Reading a Binder's Interface: Questions on a Barstar Family Protein from Asaia

The target is a barstar family protein from Asaia, and the sequence shown may be one domain of it. The binder is a minibinder of 90 residues. The site poses a mixed chemical problem: two target helices offer a greasy patch of tryptophan and isoleucine, but acidic side chains and asparagines crowd around it. A binder has to bury something nonpolar while also answering negative charge and satisfying polar groups. Every structure here is a computed model, and every statement about binding is a prediction rather than a measurement.

Target sequence: MSGIFELGSKEIPNNRESVVYYVPTGISGLEDFFNIFRTLLNFPSYFGFNWNAFDECITDLDWITYYEVWIVFSDTPNISERDLKILNNIMIDAVDHWSRTKEKNLSVVAPHGFLGAGITTK

Starting binder sequence: MTFLEQQIDALIKYAKSGDKEKLRKEVEDFFFGMPEAEELFLELLKSPSEELAEKVIEVLKKSPKMSRRRIYEIARLLYLKFGIEVPVPQ

The two are predicted to dock like this:
């Protein structure tokens, strides 16, 4: 059930077993992206505003007690292509991690083409 | 290949290329600004050994900055990249 889904392809839950994080639109630049995620998901106070720290937080989620965690992007963050590629790798890693361990169910919703959403490679 | 594995591969590459400034910056980011772990890992990259790897893991375990998951993954990658087994006690 963990996965990356195209916006509009899945019904977003509204129940007691899930938490849904709606990412604000209009993110511009990497610092803005990290600030928004830190605040939205309540990253630990020692979060260091870099991709290694982001990777750690998004694959840990220990402070989030819900089994089902949804992260919903309504647009593509305006960050560099290099940073988008890193974000894609980290989100795929996180979804894969939770699919294997089954300690949480992470669902990432994104517009067509962002994080590979709606693009079939095979 | 995970982002974490790509980061370790990059650190190995920078150590071989001699780009010391880039290596130190990337090691700092990798270890969340834990200087003891950074210095031990830099020594490990020069002269890989079980003893240095164990010291790195022990330093990481004492800090609240890094999850057990990431520490376990680092230990696994030390085996994959250097053939060094480091037990990660629970």
């Amino acid at each position: 059930m963990s996965g990356i889904f195209e916006l509009g392809s899945k019904e977003i839950p509204n129940n007691r077993e899930s938490v849904v994080y709606y990412v604000p639109t209009g993110i511009s630049g990497l610092e803005d992206f990290f600030n928004i995620f830190r605040t939205l998901l309540n990253f630990p106070s020692y979060f260091g505003f870099n991709w290694n720290a982001f990777d750690e937080c998004i694959t840990d989620l220990d402070w989030i007690t819900y089994y089902e965690v949804w992260i919903v992007f309504s647009d593509t963050p305006n960050i560099s292509e290099r940073d988008l590629k890193i974000l894609n790798n980290i989100m795929i890693d996180a979804v894969d991690h939770w699919s294997r361990t089954k300690e949480k169910n992470l669902s990432v919703v994104a517009p067509h083409g962002f994080l590979g959403a709606g693009i079939t490679t095979k | 290949m995970t982002f974490l594995e790509q980061q370790i591969d990059a650190l190995i590459k920078y150590a071989k290329s001699g780009d010391k400034e880039k290596l130190r910056k990337e090691v700092e980011d990798f270890f969340f600004g834990m200087p003891e772990a950074e210095e031990l890992f830099l020594e490990l990259l020069k002269s890989p050994s079980e003893e240095l790897a164990e010291k790195v893991i022990e330093v990481l375990k004492k800090s609240p900055k890094m999850s057990r998951r990431r520490i376990y993954e680092i230990a696994r990658l030390l085996y994959l990249k250097f053939g060094i087994e480091v037990p990660v006690p629970q």

In the starting model, the binder's Phe3 sits on the target's Trp51, Asn52, Asp55, Ile86 and Ile90. Binder Arg70 pairs with target Asp55, Arg69 pairs with Glu56, and Ser67 hydrogen-bonds to Glu56. Phe32, Asp29, Lys65 and Thr2 fill in around them. Each mutant below is compared with the parent, meaning the best design so far.

Is predicted binding to the target preserved in the F3Q, S67R variant?

No, it is greatly reduced in the prediction, and the parent stays. In the parent, Phe3, on the binder's first helix, covers Trp51, Asn52, Asp55, Ile86 and Ile90, and its backbone hydrogen-bonds to Asp93. Ser67, in a loop, hydrogen-bonds to Glu56 through both backbone and side chain. The mutant has no reliably modelled pose, so no new contacts can be read. A likely reason is that glutamine, being polar, replaces an aromatic ring poorly against Trp51 and the isoleucines, but the two mutations are not separated.

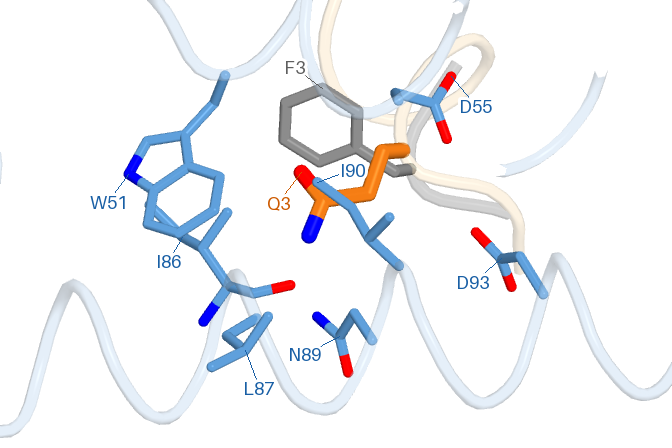
Close-up of F3Q, the variant laid onto the earlier design's pose, with the old side chain gray, the new one orange and the target's Trp51, Asp55, Ile86, Leu87, Asn89, Ile90 and Asp93 blue. Only one of the repeated predictions is pictured each time, with dashes for its possible hydrogen bonds; the text follows the consensus of the predictions, so the two can differ.

What consequence does R70Y have for the predicted binding of the binder to the target?

Binding becomes much weaker in the prediction, and the parent is kept. Arg70, on the binder's last helix, forms a salt bridge with target Asp55, hydrogen-bonds to Asn52 and lies against Glu56. With tyrosine there, the model no longer settles on a dependable pose. This mutation is alone, so the loss belongs to it. Tyrosine can still hydrogen-bond but carries no positive charge, which probably matters beside two acids.

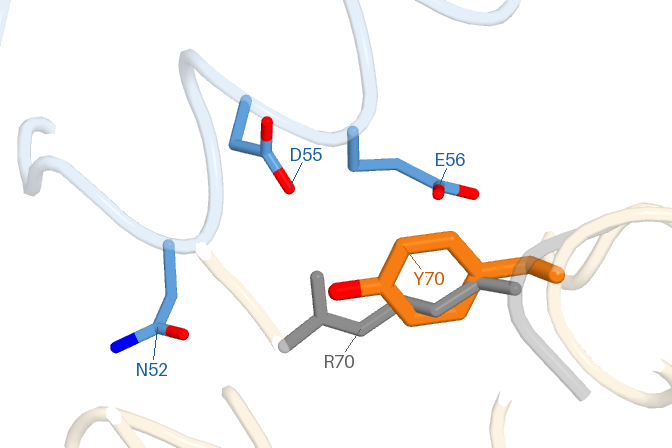
Close-up of R70Y, the variant laid onto the earlier design's pose, with the target's Asn52, Asp55 and Glu56.

Would you please tell me where the Q6L, D29R variant stands relative to the parent in predicted binding?

Far behind the parent, by prediction, so neither mutation is carried forward. Gln6, on the first helix, only grazes target Asn89, while Asp29, at the second helix, rests against Asn50. The mutant's placement is too uncertain to show what replaces these contacts. Arginine is longer than aspartate and reverses its charge, which may disturb the fit near Asn50. Since Q6L is present too, the blame cannot be assigned.

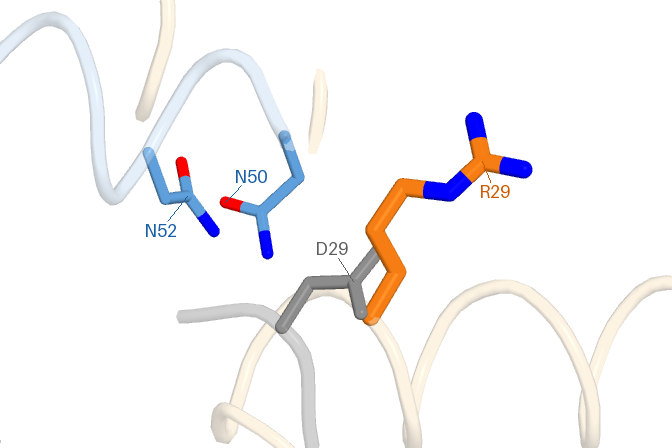
Close-up of D29R, with the target's Asn50 and Asn52.

Does the pair F32L, E58N render the binder less effective at binding the target, as modelled?

No, it is predicted to be more effective, and this mutant becomes the parent. Residue 32 lies in a binder loop, and leucine touches the same target residues as phenylalanine did: Asn52, Ala53 and Glu56. Residue 58 has no steady target contact before or after. The one listed gain is nearby, where binder Asp29 now also rests on Asn52. Perhaps the smaller leucine lets the neighboring residue settle closer, though E58N may contribute in ways the contacts do not show.

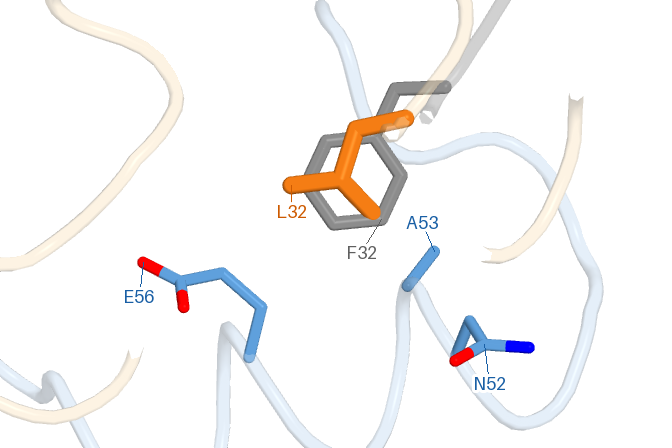
Close-up of F32L, with the target's Asn52, Ala53 and Glu56.

Is predicted binding preserved in the M34I variant?

Preserved and improved, according to the prediction, so M34I joins the parent. Residue 34 sits in the same loop as Leu32 but makes no steady contact with the target, either as methionine or as isoleucine. The interface contacts therefore do not explain the gain. An effect on the binder's own shape is possible, since isoleucine is branched and stiffer than methionine, but that is only an inference.

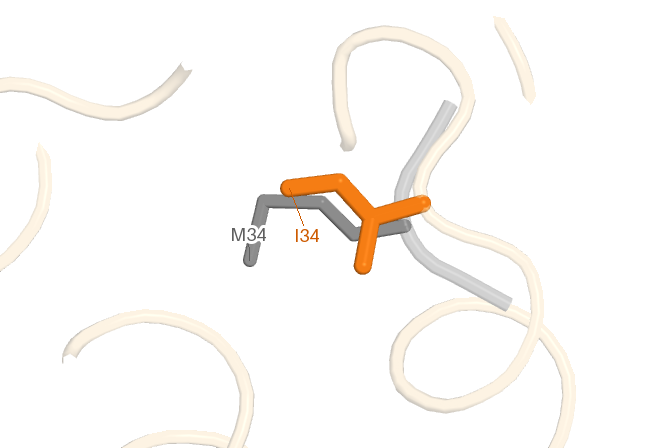
Close-up of M34I, where no target residue is close enough to be drawn.

What consequence does the pair K22A, R69H have for the computed binding of the binder?

Binding becomes stronger in the prediction, and both mutations are carried forward. Lys22, on the second helix, has no steady target contact, and neither does its alanine replacement. Arg69, on the last helix, is the surprise. In the parent it forms a salt bridge with Asp55, hydrogen-bonds to Thr59 and lies against Thr59 and His97, whereas His69 keeps only the packing on His97. On paper the interface loses contacts, so the contacts do not explain the improvement, and the two mutations cannot be told apart.

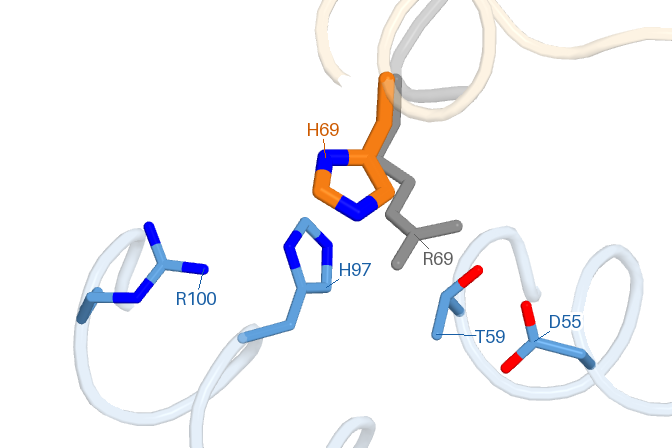
Close-up of R69H, with the target's Asp55, Thr59, His97 and Arg100.

Would you please tell me where the P64K variant stands relative to the parent in predicted binding?

About level with the parent, by prediction, and the parent is left unchanged. Pro64 is in the loop before the last helix, and its backbone hydrogen-bonds to target Tyr46. With lysine that bond is gone, and neighboring Lys65 also stops resting on Tyr46. Losing both at so little predicted cost suggests that contact with Tyr46 adds little to this interface.

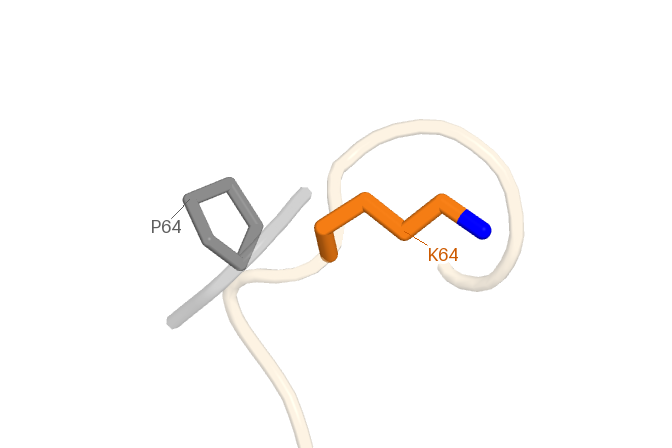
Close-up of P64K, where no target residue is close enough to be drawn.

Does the pair K65N, R70V render the binder less effective at binding the target, as modelled?

Yes, far less effective in the prediction, and the parent stays. Lys65 rests on Tyr46, while Arg70 holds its salt bridge with Asp55, its hydrogen bond to Asn52 and its packing on Glu56. No believable pose emerges for the mutant. Valine can offer neither charge nor a side-chain hydrogen bond to this acidic, polar spot, which is a probable reason. K65N could add to the loss, as it is not tested separately here.

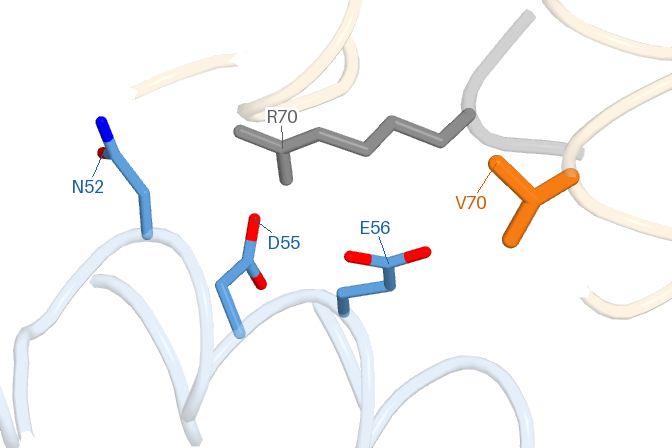
Close-up of R70V, with the target's Asn52, Asp55 and Glu56.

Is predicted binding preserved in the F30Y, S67L variant?

No, it is greatly reduced by the model's estimate, and neither mutation is kept. Phe30, at the second helix, merely brushes Asn52. Ser67 does more: its backbone and side chain both hydrogen-bond to Glu56, and it also lies against Asp60. The mutant's pose cannot be trusted, so the new contacts are unknown. Leucine's side chain cannot hydrogen-bond, which may be costly between two acids, but F30Y may share the blame.

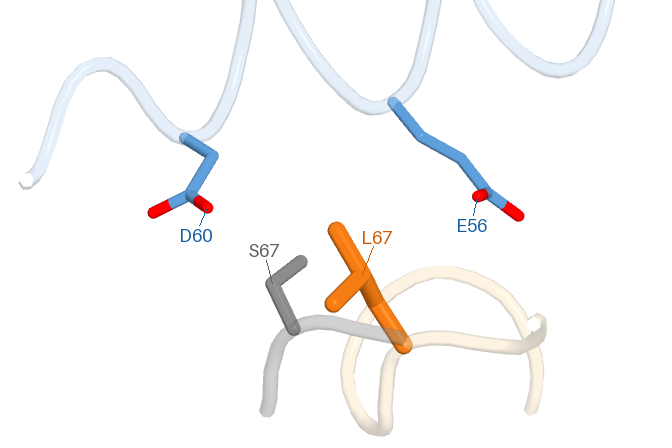
Close-up of S67L, with the target's Glu56 and Asp60.

What consequence does the pair H69R, E85K have for the predicted binding of the binder?

Essentially none; predicted binding is about unchanged, and the parent keeps His69 and Glu85. Arginine at 69 restores the salt bridge with Asp55, the hydrogen bond to Thr59 and the packing on Thr59, while still covering His97. Residue 85, in a loop, has no steady target contact in either form. The regained contacts bring no clear predicted benefit, perhaps because Arg70 already answers Asp55, though an opposing effect of E85K cannot be excluded.

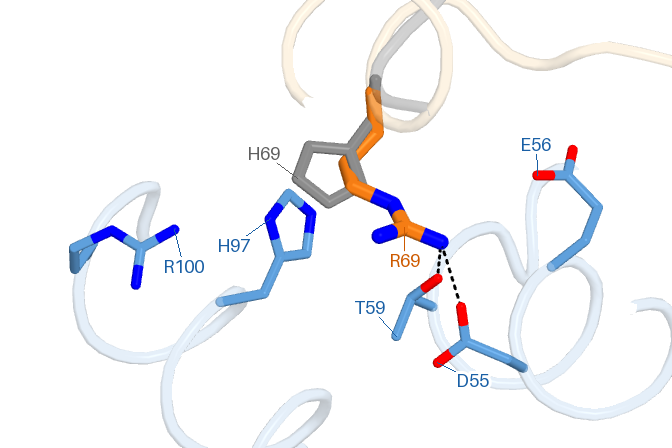
Close-up of H69R, with the target's Asp55, Glu56, Thr59, His97 and Arg100.

Would you please tell me where the L32W variant stands relative to the parent in predicted binding?

Roughly level with the parent, by prediction, so Leu32 remains. Tryptophan still covers Asn52, Ala53 and Glu56, and its larger side chain also reaches Gly48. Around it, Asp29 gains a backbone hydrogen bond to Asn50 but no longer rests on Asn52, and Arg70 loses its hydrogen bond to Asn52. These gains and losses may roughly cancel.

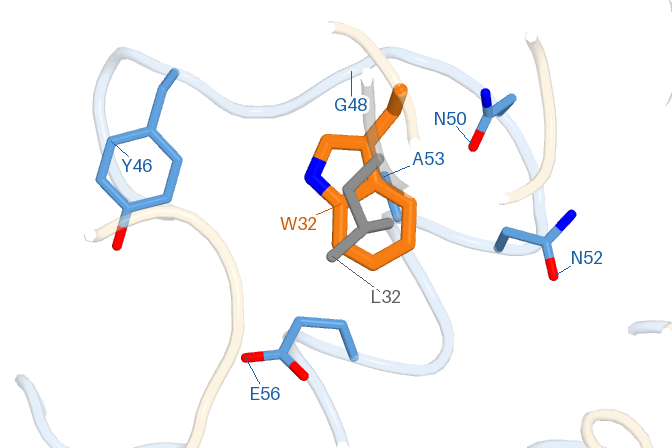
Close-up of L32W, with the target's Tyr46, Gly48, Asn50, Asn52, Ala53 and Glu56.

Does the pair M1S, F3K render the binder less effective at binding the target, as modelled?

Yes, far less effective in the prediction, and the parent stands. Met1 only skims Asn89. Phe3 covers Trp51, Asn52, Asp55, Ile86 and Ile90, with its backbone bonded to Asp93. No firm pose is predicted for the mutant. Lysine's charge might appeal to the nearby acids, but it is a poor stand-in for an aromatic ring on a greasy patch. That is the likelier reason, though M1S is not ruled out.

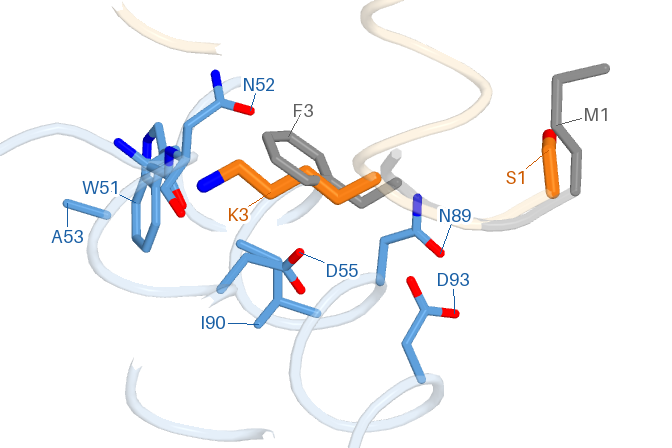
Close-up of F3K and M1S, the variant laid onto the earlier design's pose, with the target's Trp51, Asn52, Ala53, Asp55, Asn89, Ile90 and Asp93.

Is predicted binding preserved in the D29S, L32F variant?

No, it is greatly reduced in the prediction, and the parent is retained. Asp29 hydrogen-bonds to Asn50 and lies against both Asn50 and Asn52. Serine keeps only a hydrogen bond to Asn52, so the hold on Asn50 is lost. Phe32 touches the same three residues as Leu32: Asn52, Ala53 and Glu56. The shorter serine probably reaches less of the target, but the size of the drop cannot be pinned on either mutation.

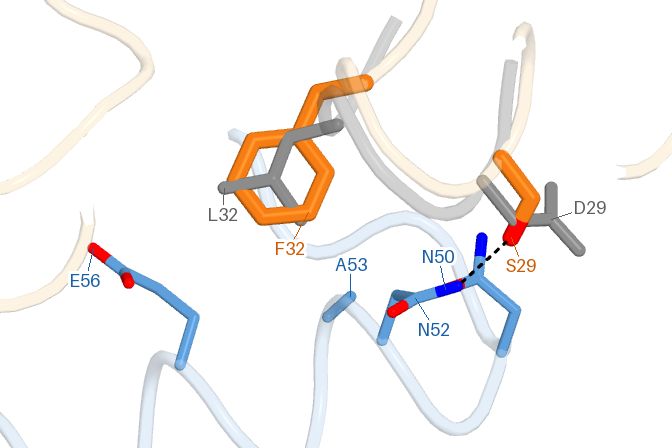
Close-up of L32F and D29S, with the target's Asn50, Asn52, Ala53 and Glu56.

What consequence does the pair F30M, M66I have for the predicted binding of the binder?

Binding becomes weaker in the prediction, and the parent is unchanged. Residue 30 lightly touches Asn52 as phenylalanine and as methionine. Residue 66, in the loop before the last helix, likewise grazes Glu56 in both forms. Nothing listed at the interface changes, so the contacts do not explain the loss, and neither mutation can be singled out.

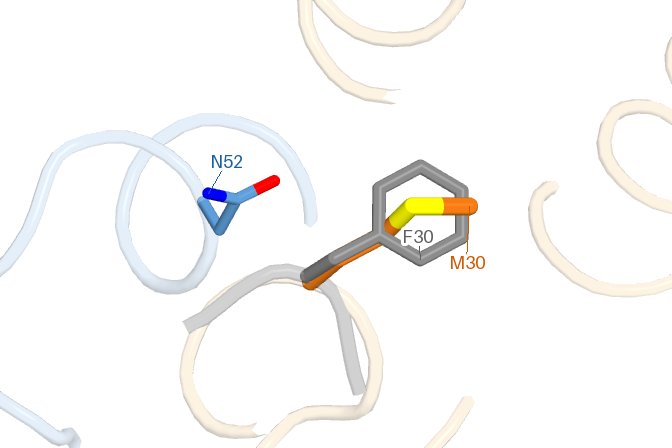
Close-up of F30M, with the target's Asn52.

Would you please tell me where the L11M, L32F variant stands relative to the parent in predicted binding?

Far behind the parent, by prediction, and neither mutation is adopted. Leu11, on the first helix, has no steady target contact, and Met11 has none either. Phe32 again covers Asn52, Ala53 and Glu56, just as leucine does. The changes are elsewhere: Asp29 loses its hydrogen bond to Asn50 and its packing on Asn52, and Pro64 loses its backbone bond to Tyr46. The loosening around Asp29 may be part of the cause, but which mutation brings it about is unclear.

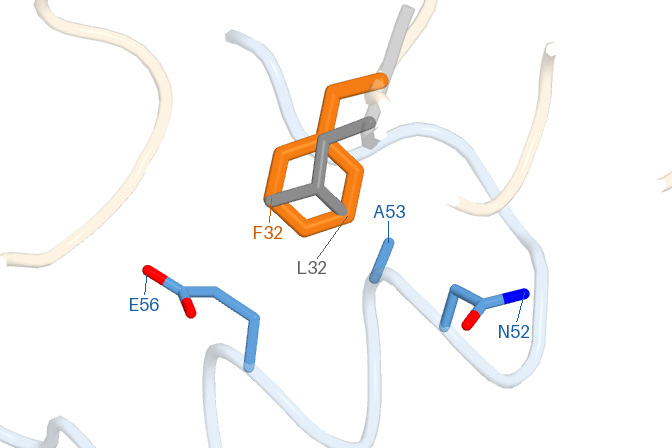
Close-up of L32F, with the target's Asn52, Ala53 and Glu56.

Does L32R render the binder less effective at binding the target, as modelled?

Yes, far less effective in the prediction, and Leu32 stays in the parent. Arginine abandons Asn52, Ala53 and Glu56 and just grazes Asn50. Asp29 loses its hold on Asn50, and Phe3 no longer covers Asn52. Binder Gln7 gains packing and a hydrogen bond at Asn52, but this does not make up the predicted loss. With a single mutation the cause is clear, and the probable reason is that a long, charged side chain cannot replace leucine's compact nonpolar packing.

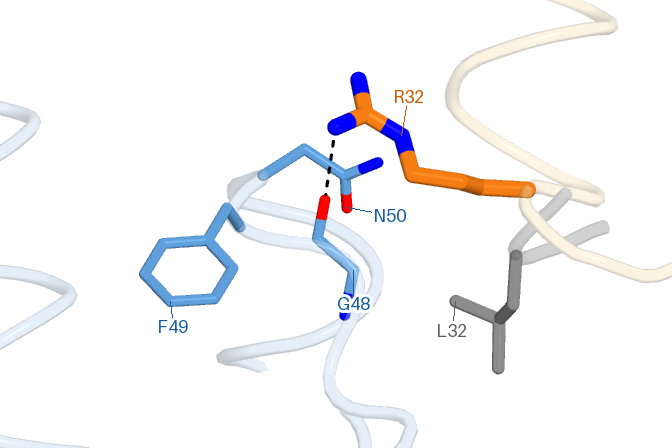
Close-up of L32R, the old binder laid onto the new pose, with the target's Gly48, Phe49 and Asn50.

Is predicted binding preserved in the T2Y variant?

No, it is reduced in the prediction, and the parent keeps Thr2. This residue, in the loop leading into the first helix, lies against target Asp93. Tyrosine swaps that packing for a backbone hydrogen bond to the same aspartate. The new bond does not compensate in the prediction, perhaps because the bulky ring fits less well than threonine's small side chain.

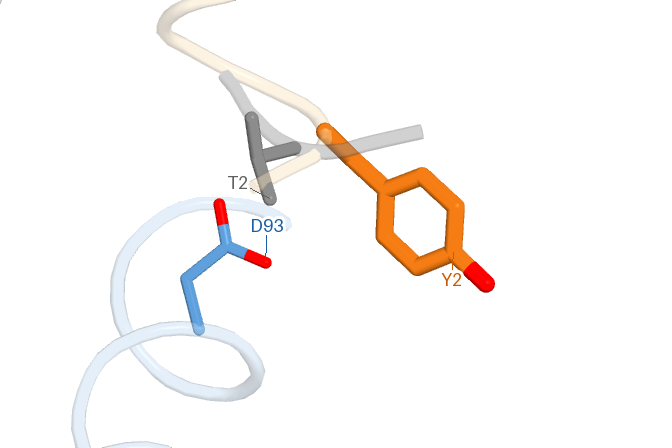
Close-up of T2Y, with the target's Asp93.

The best design overall is therefore the parent that came out of the K22A, R69H mutant. It carries F32L, E58N, M34I, K22A and R69H, and it is predicted to bind far better than the starting design, with a confidently modelled interface.

Final binder sequence: MTFLEQQIDALIKYAKSGDKEALRKEVEDFFLGIPEAEELFLELLKSPSEELAEKVINVLKKSPKMSRHRIYEIARLLYLKFGIEVPVPQ

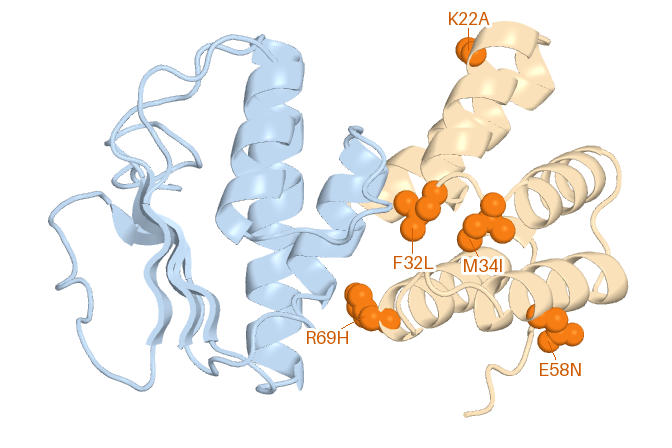
The whole final complex, with the target pale blue, the binder pale orange, and the side chains that differ from the start shown as orange spheres.

What does this target want from a binder? The predictions favor an aromatic side chain at binder position 3, over Trp51, Ile86 and Ile90; glutamine and lysine both fare far worse there, though each came with a second mutation. They favor arginine at position 70, facing Asp55, Asn52 and Glu56. Tyrosine alone is enough to cause a large predicted loss, and valine fails in company.

At position 32, against Asn52, Ala53 and Glu56, the predictions favor an uncharged, nonpolar side chain, with leucine the safe choice. Tryptophan is about as good, arginine is clearly unsuitable, and phenylalanine does poorly in both pairs that reintroduce it. Size alone does not explain that pattern, since the larger tryptophan is tolerated.

Aspartate at 29, by Asn50 and Asn52, and small, polar serine at 67, by Glu56 and Asp60, look worth keeping, but every replacement tried there had a partner. Threonine at 2 is predicted to be better than tyrosine beside Asp93. Position 69 is forgiving, with histidine and arginine coming out similar, and lysine can replace proline at 64 at little predicted cost.

The main things to avoid are losing the positive charge opposite Asp55, putting polar or charged groups over the greasy patch, and placing arginine at position 32. Counting contacts is not enough either: M34I improves the prediction without touching the target, and the K22A, R69H pair improves it while giving contacts up.